The target is a DUF3243 domain-containing protein from Dialister.

Target sequence: MTKIEQLKAELIRLTVEKGYPEELGTLMAAQLGTEYAMNRMVSYLSHVTPGSAEEMVDEMLAICDDRNFFMEKKKAEHYQQKYNQMLWDAKNN

The starting binder is a nanobody, numbered sequentially rather than by an antibody scheme: QVQLQESGGGLVQAGGSLRLSCAASGSISSTSVTTWYRQAPGKQREWVATMLKDGQTAYASSVEGRFTLSRDNAKNTVYLQMNSLKPEDTAVYYCNLLKDDVNYWGQGTQVTVSS

Structure prediction before any mutation:
């Protein structure tokens, strides 16, 4: 089982453990897309019990937006491309 | 594989109603999850509502009681009925379909609510 498959399974497990439908976990994993982004979401659900599906999905969207925002800011701000790629790969969604 | 077409957006006065459609080119059914998102210019993308495979629905608190999801499997279409519209509902609305662990996106449809 690959690392990304392990993280997807853990994300889904945590989603159900927190009282939310399995399919929301699958939706979030697909949106997050990368090991880094999924790790962030797994960490969030390991330490936080969202009070609603909305709160949970909003955190997932924030993780996705950080990846996109970070990549665009790095391009515009003349950061080292290698550093940007490393961070992007780690956070990828 | 699957292509989505949103429609039904437009200009409406506050308190009005619109019905958005998300039509899929391939079969949609109890094997897929449909989600509506929206995004106003300069703002973050916001989750609106999700219909799960079994037809269970969940809504953002800002739209609950006003927006209703429904599905017509024969037409491969999911609907978002939007009632009691407010200016803050103004956004481009996007349909997302999750099928076989793959996300499909539509192009978006503009909804503008004037006071």
């Amino acid at each position: 089982m690959t690392k990304i498959e392990q993280l997807k399974a853990e994300l889904i497990r945590l989603t159900v453990e927190k009282g939310y439908p399995e399919e929301l976990g699958t939706l979030m994993a697909a949106q997050l897309g990368t090991e880094y982004a999924m790790n962030r979401m797994v960490s969030y659900l390991s330490h936080v019990t969202p009070g609603s599906a909305e709160e949970m999905v909003d955190e997932m969207l924030a993780i996705c937006d950080d990846r996109n925002f970070f990549m665009e800011k790095k391009k515009a701000e003349h950061y080292q491309q290698k550093y940007n790629q490393m961070l992007w790969d780690a956070k990828n969604n | 594989q699957v292509q989505l077409q949103e429609s039904g957006g437009g200009l409406v006065q506050a308190g009005g109603s619109l019905r958005l459609s998300c039509a899929a080119s391939g079969s949609i059914s109890s094997t897929s999850v449909t989600t509506w998102y929206r995004q106003a210019p300069g703002k973050q993308r916001e989750w609106v509502a999700t219909m799960l495979k079994d037809g269970q629905t969940a809504y953002a608190s800002s739209v609950e009681g006003r927006f209703t999801l429904s599905r017509d499997n024969a037409k491969n279409t999911v609907y978002l009925q939007m009632n009691s519209l407010k200016p803050e509902d103004t956004a481009v609305y996007y349909c997302n379909l999750l099928k076989d662990d793959v996300n499909y996106w539509g192009q978006g449809t503009q909804v503008t609510v004037s006071s």

The site on the target is almost entirely helical, mixing nonpolar residues such as Leu27, Ala30, Val57 and Leu61 with charged ones such as Lys8, Glu23 and Glu54. Every structure and binding outcome here is computed, and none is measured. Each candidate is made from the incumbent, the best design so far, and compared with it.

## Candidate 1

What does N103D do to the interaction with the target?

Prediction: It loosens it. Asn103, in the binder's CDR3 loop, hydrogen-bonds to the target's Ala30 backbone and Gln31, whereas the variant has no reliable pose. Aspartate cannot donate a hydrogen bond to a backbone carbonyl, which may explain the loss.

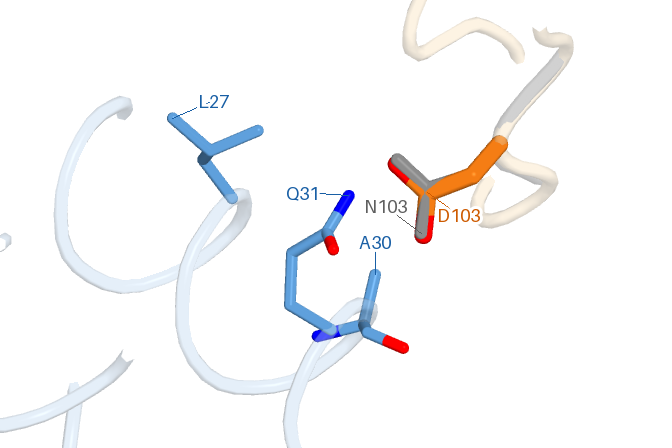
N103D is overlaid on the earlier pose, with the old side chain gray, the new one orange, and target Leu27, Ala30 and Gln31 blue. Dashes in these pictures mark polar contacts in a single prediction; a bond that most other predictions lack is treated as absent in the text.

## Candidate 2

Is T35N+D101E a stronger binder, a weaker binder, or no change?

Prediction: Weaker binder. In the incumbent, Thr35 of CDR1 grazes target Leu27, and Asp101 of CDR3 forms a salt bridge with target Lys8. Glutamate keeps the charge on a longer side chain, yet the variant cannot be placed confidently. Either substitution could be responsible.

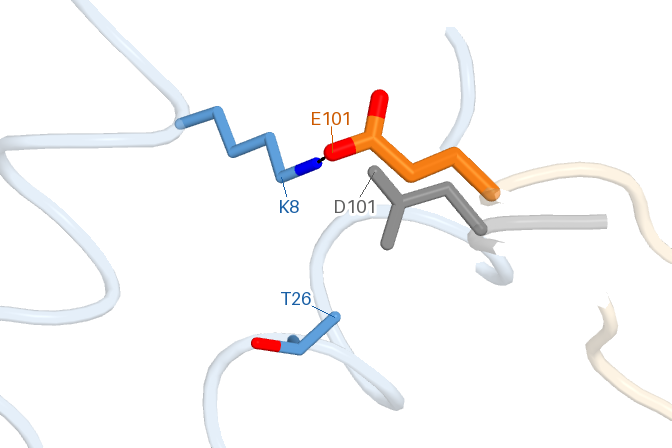
D101E is shown with target Lys8 and Thr26.

## Candidate 3

Does D101E+N103D reduce affinity for the target?

Prediction: Yes, affinity seems to decrease. The pair alters the binder's links to target Lys8, Ala30 and Gln31, and no clear pose emerges. N103D is already unfavorable alone, so the effect of glutamate remains unknown.

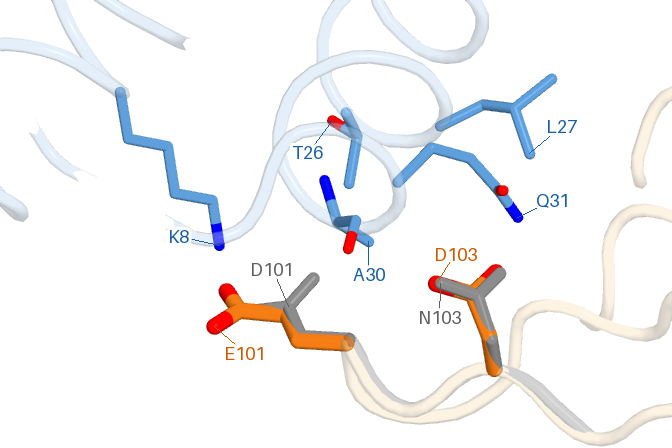
D101E+N103D is overlaid on the earlier pose near target Lys8, Ala30 and Gln31.

## Candidate 4

Tighter or looser binding after D101S+N103W?

Prediction: Looser. Serine removes the charge that pairs with target Lys8, while tryptophan replaces the small amide bonded to target Ala30 and Gln31. The pose is uncertain, and the two effects cannot be separated.

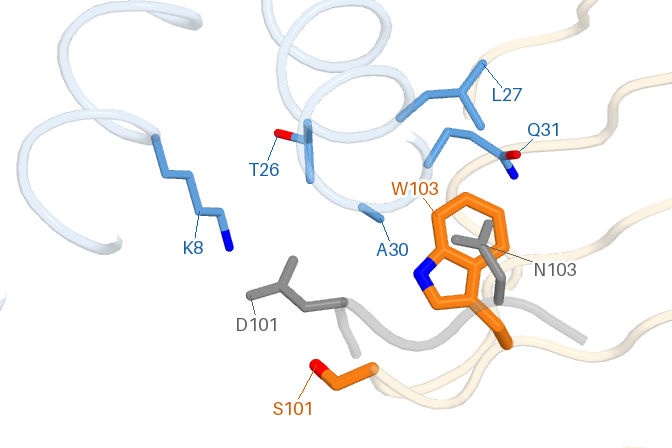
D101S+N103W is overlaid on the earlier pose near target Lys8, Ala30 and Gln31.

## Candidate 5

Is L98P+D101E worse at binding than the incumbent?

Prediction: Yes, worse. Leu98 of CDR3 rests against target Thr26 and Leu27. Proline may reduce that packing and constrain the loop, while glutamate changes the reach toward target Lys8, but there is no dependable pose to confirm either idea.

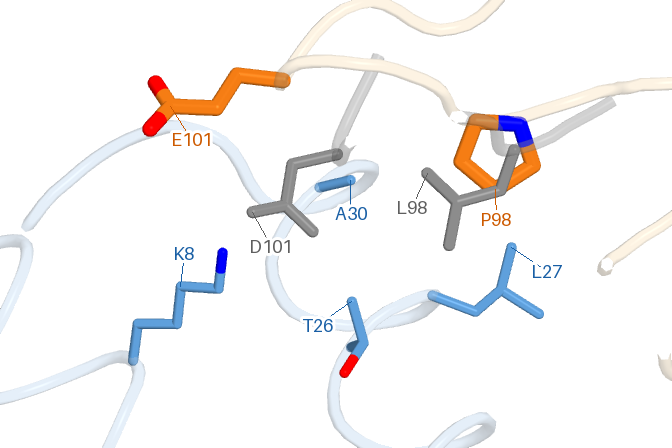
L98P+D101E is overlaid on the earlier pose near target Lys8, Thr26 and Leu27.

## Candidate 6

True or false: with L98Y, the binder no longer binds as well as the incumbent?

Prediction: True, it binds less well. The variant finds no convincing placement. Leucine's branched aliphatic shape probably fits target Thr26 and Leu27 better than a large, flat ring. The starting design remains the incumbent.

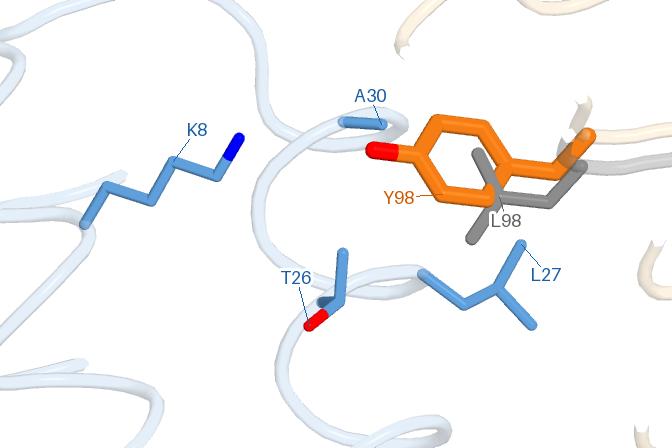
L98Y is shown with target Lys8, Thr26, Leu27 and Ala30.

## Candidate 7

What does K53S do to the interaction?

Prediction: It tightens it greatly. Lys53 of CDR2 merely lies against target Glu23, despite their opposite charges. Ser53 hydrogen-bonds to that residue, including through a backbone bond, probably because its short side chain allows a close approach. A like-charge encounter between binder Glu46 and target Glu54 also disappears. K53S is carried forward.

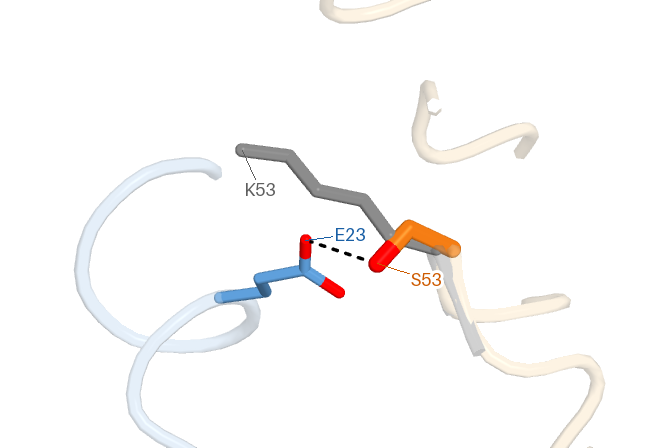
K53S is shown with target Glu23.

## Candidate 8

Where does V33H belong: stronger binder, weaker binder, or no change?

Prediction: Much weaker binder. Val33 of CDR1 sits against target Glu23, the partner of binder Ser53. Histidine's larger, polar ring may disturb that arrangement, although the variant's pose is unresolved.

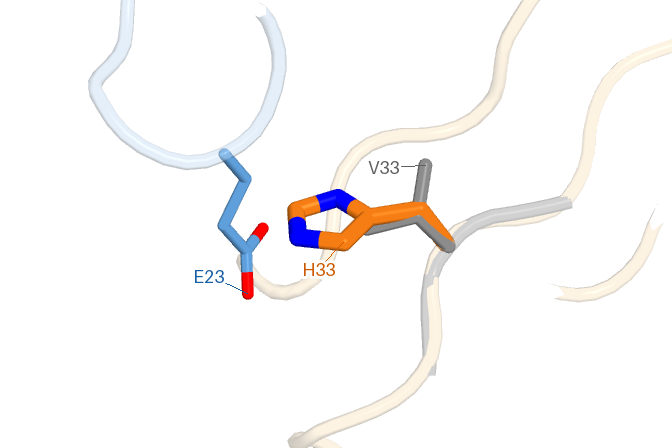
V33H is overlaid on the earlier pose beside target Glu23.

## Candidate 9

Does N103W reduce affinity?

Prediction: Yes, affinity seems to fall. Trp103 lies against target Ala30 and Gln31, but asparagine's hydrogen bond to the Ala30 backbone is gone, and binder Trp105 loses its contact with Gln31. The added bulk apparently does not repay those losses.

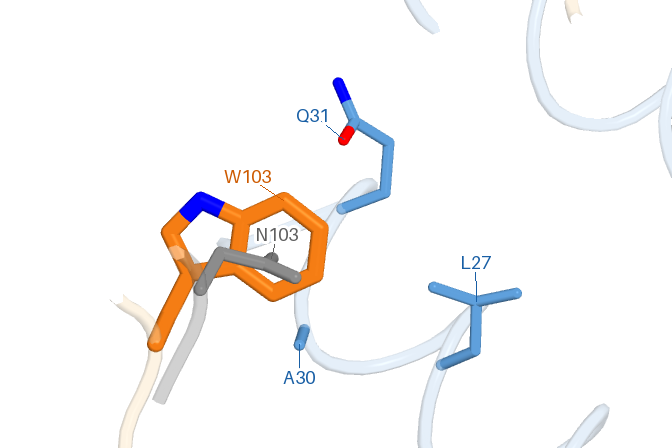
N103W is shown with target Leu27, Ala30 and Gln31.

## Candidate 10

Tighter or looser binding after S53A+D101L?

Prediction: Far looser. Alanine lacks serine's hydroxyl for bonding to target Glu23, and leucine cannot form a salt bridge with target Lys8. No trustworthy pose remains, and either loss may contribute.

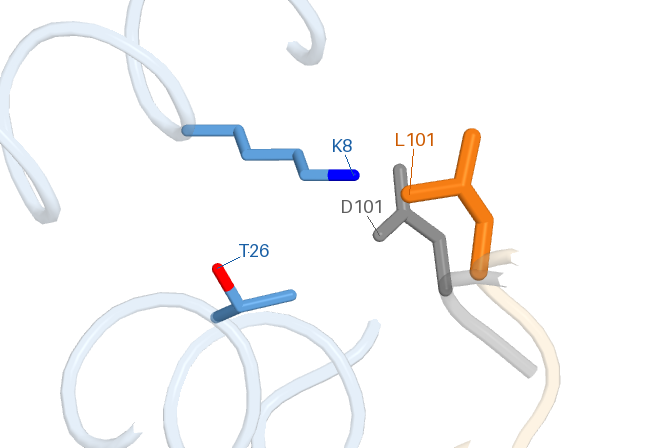
D101L is overlaid on the earlier pose near target Lys8 and Thr26.

## Candidate 11

Is T35V+D101Q worse at binding than the incumbent?

Prediction: Yes, worse. Val35 meets target Leu27 more fully than threonine does, but Gln101 trades the salt bridge for glancing contacts with target Lys8, Thr26 and Ala30. Binder Trp105 also leaves target Gln31. The losses seem to outweigh the added packing.

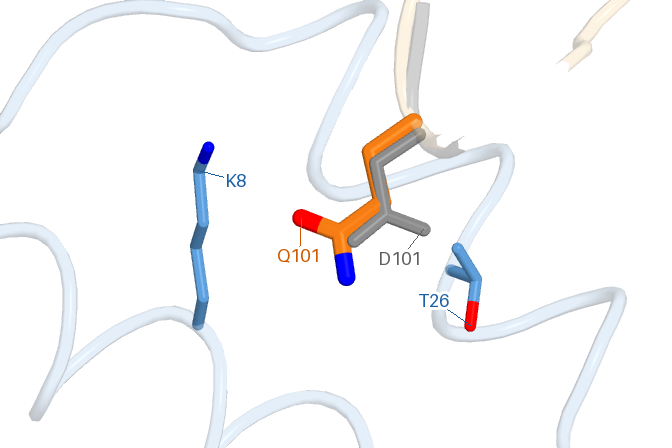
D101Q is shown with target Lys8 and Thr26.

## Candidate 12

True or false: V33P+S53L no longer binds as well as the incumbent?

Prediction: True, it binds far less well. Both substitutions replace residues that touch target Glu23, and the binding geometry becomes uncertain. Leucine's side chain cannot hydrogen-bond, and proline may distort CDR1.

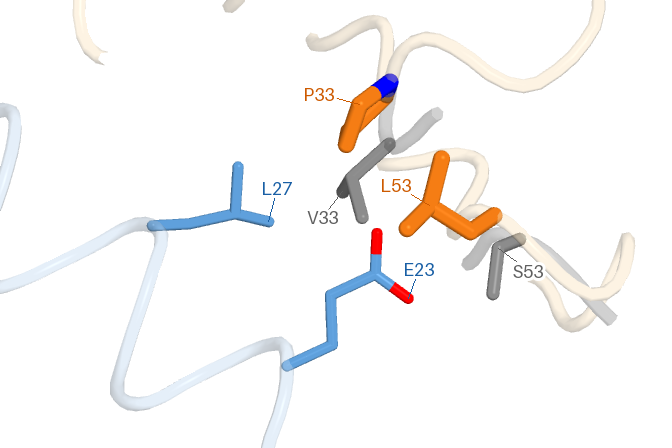
V33P+S53L is shown with target Glu23 and Leu27.

## Candidate 13

What does S53D+N96D do to the interaction?

Prediction: It loosens it greatly. Asp53 would bring a negative charge beside target Glu23, and Asp96 adds another in CDR3, where asparagine brushes target Leu27 and Gln31. Repulsion from Glu23 is plausible, but the substitutions come together and yield no reliable pose.

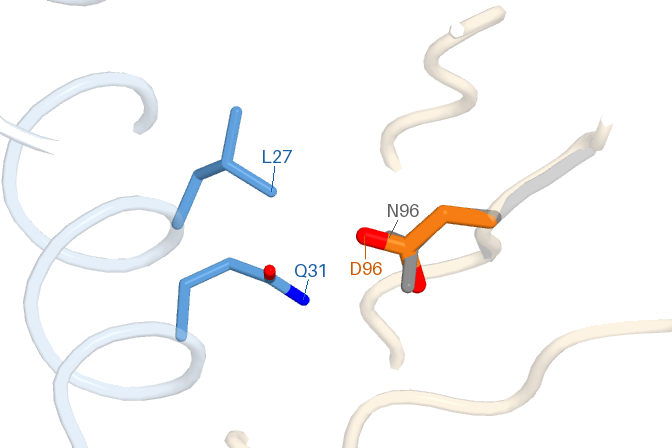
N96D is overlaid on the earlier pose near target Leu27 and Gln31.

## Candidate 14

Is V33L+L52A a stronger binder, a weaker binder, or no change?

Prediction: Much weaker binder. The binder shifts on the target. Leu33 only skims target Leu27 instead of resting on Glu23 as valine does, and Ala52 in CDR2 loses leucine's contact with target Pro21. Bulk added at one position apparently cannot replace bulk removed at the other.

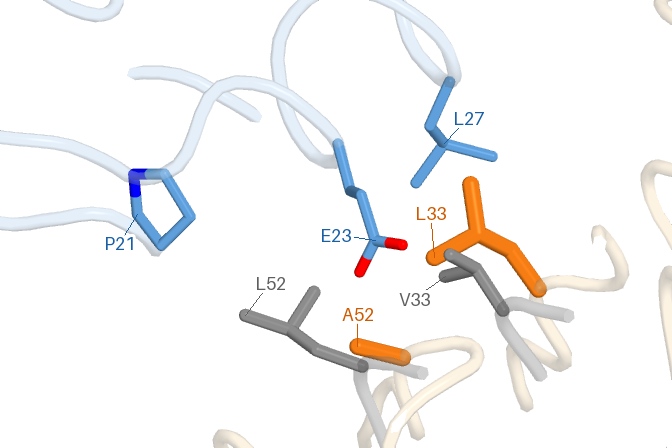
V33L+L52A is shown with target Pro21, Glu23 and Leu27.

## Candidate 15

Does T35L+N103D reduce affinity?

Prediction: Yes, affinity seems to drop sharply. N103D again removes the donor to the target's Ala30 backbone, while leucine adds bulk where Thr35 lightly meets target Leu27. Crowding is possible, but the pose is too uncertain to tell.

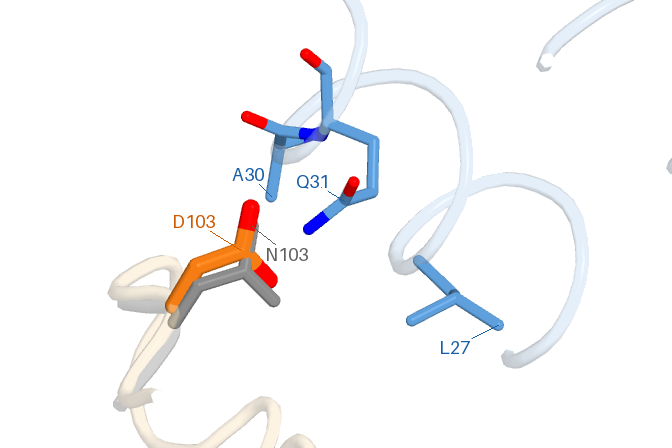
N103D is overlaid on the earlier pose near target Leu27, Ala30 and Gln31.

## Candidate 16

Tighter or looser binding after L52R?

Prediction: Far looser. Binder Leu52 makes a nonpolar contact with target Pro21. Arginine could in principle pair with target Glu22 or Glu23, yet no credible pose appears, suggesting that hydrophobic fit matters more here than charge.

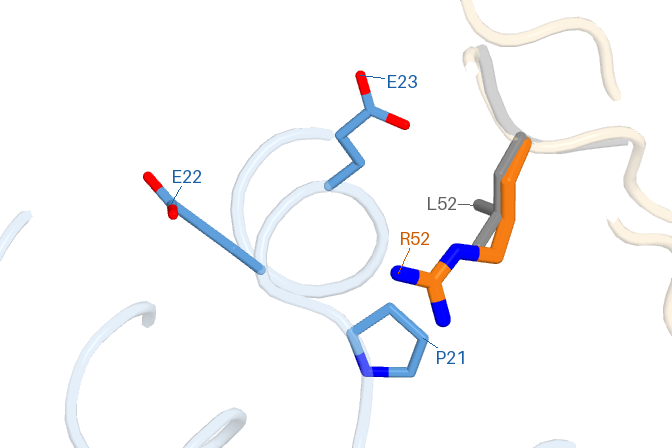
L52R is overlaid on the earlier pose near target Pro21, Glu22 and Glu23.

## Candidate 17

Is N96D+N103P worse at binding than the incumbent?

Prediction: Yes, worse. Asp96 gains a hydrogen bond to target Gln31, and Pro103 still touches target Ala30. However, proline cannot donate to the Ala30 backbone, and binder Trp105 loses Gln31. The new bond seems insufficient compensation.

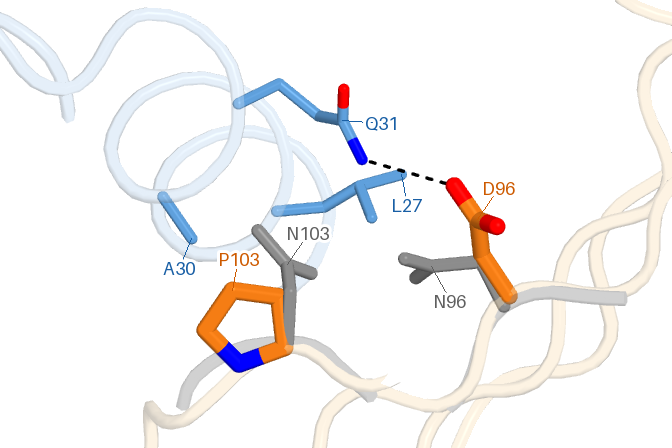
N96D+N103P is shown with target Leu27, Ala30 and Gln31.

## Candidate 18

True or false: S29T+D101W no longer binds as well as the incumbent?

Prediction: False; it binds better. Trp101 gives up the salt bridge and spreads across target Lys8, Ile12, Thr26, Ala29 and Ala30. Binder Gln44 gains a hydrogen bond to target Asp65, and binder Leu52 and Leu98 gain packing against target Glu23 and Ala30, respectively, although binder Asn103 loses its packing against Ala30. Binder position 29 makes no steady contact before or after, so the broad tryptophan ring is a plausible contributor, but neither substitution is tested alone. Both are carried forward.

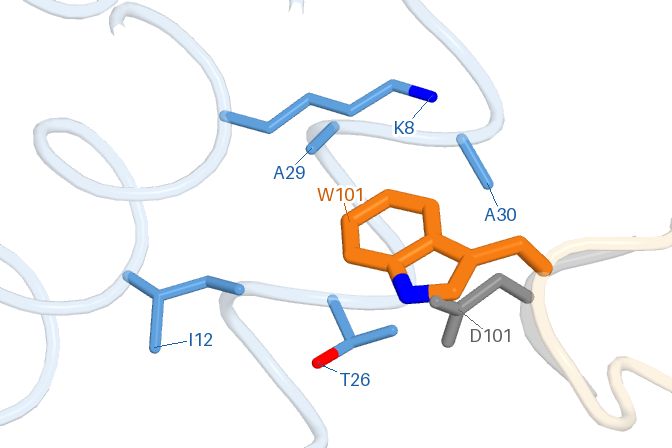
D101W is shown with target Lys8, Ile12, Thr26, Ala29 and Ala30.

## Which design is best overall?

S29T+K53S+D101W is predicted to bind far better than the starting design, with a confidently modelled interface.

Final sequence: QVQLQESGGGLVQAGGSLRLSCAASGSITSTSVTTWYRQAPGKQREWVATMLSDGQTAYASSVEGRFTLSRDNAKNTVYLQMNSLKPEDTAVYYCNLLKDWVNYWGQGTQVTVSS

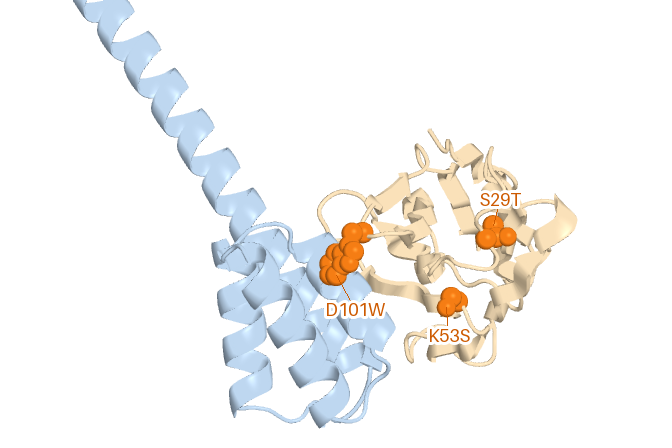
The final complex shows the target in pale blue and the binder in pale orange, with the S29T, K53S and D101W side chains as orange spheres.

## What does this target want from a binder?

Around target Pro21 and Glu23, the predictions favor a small hydrogen-bond donor, serine, at binder position 53, supported by the aliphatic Val33 and Leu52. In CDR3, they favor Leu98 against target Thr26, Leu27 and Ala30, and the amide of Asn103 bonded to the Ala30 backbone and Gln31. A broad aromatic at binder position 101 is favored over the salt bridge, at least alongside Thr29.

The binder's framework completes the modelled interface: Tyr37 meets target Leu61, Gln44 meets Asp65, Trp47 meets Glu54 and Val57, Ser61 meets Glu54, and Trp105 meets Gln31. Alternatives at those positions are untested.

The predictions disfavor histidine at binder position 33, arginine at 52, tyrosine at 98, and aspartate or tryptophan at 103. Every pair that replaces Ser53 or Asn103 also fares worse, so their hydrogen bonds appear worth preserving.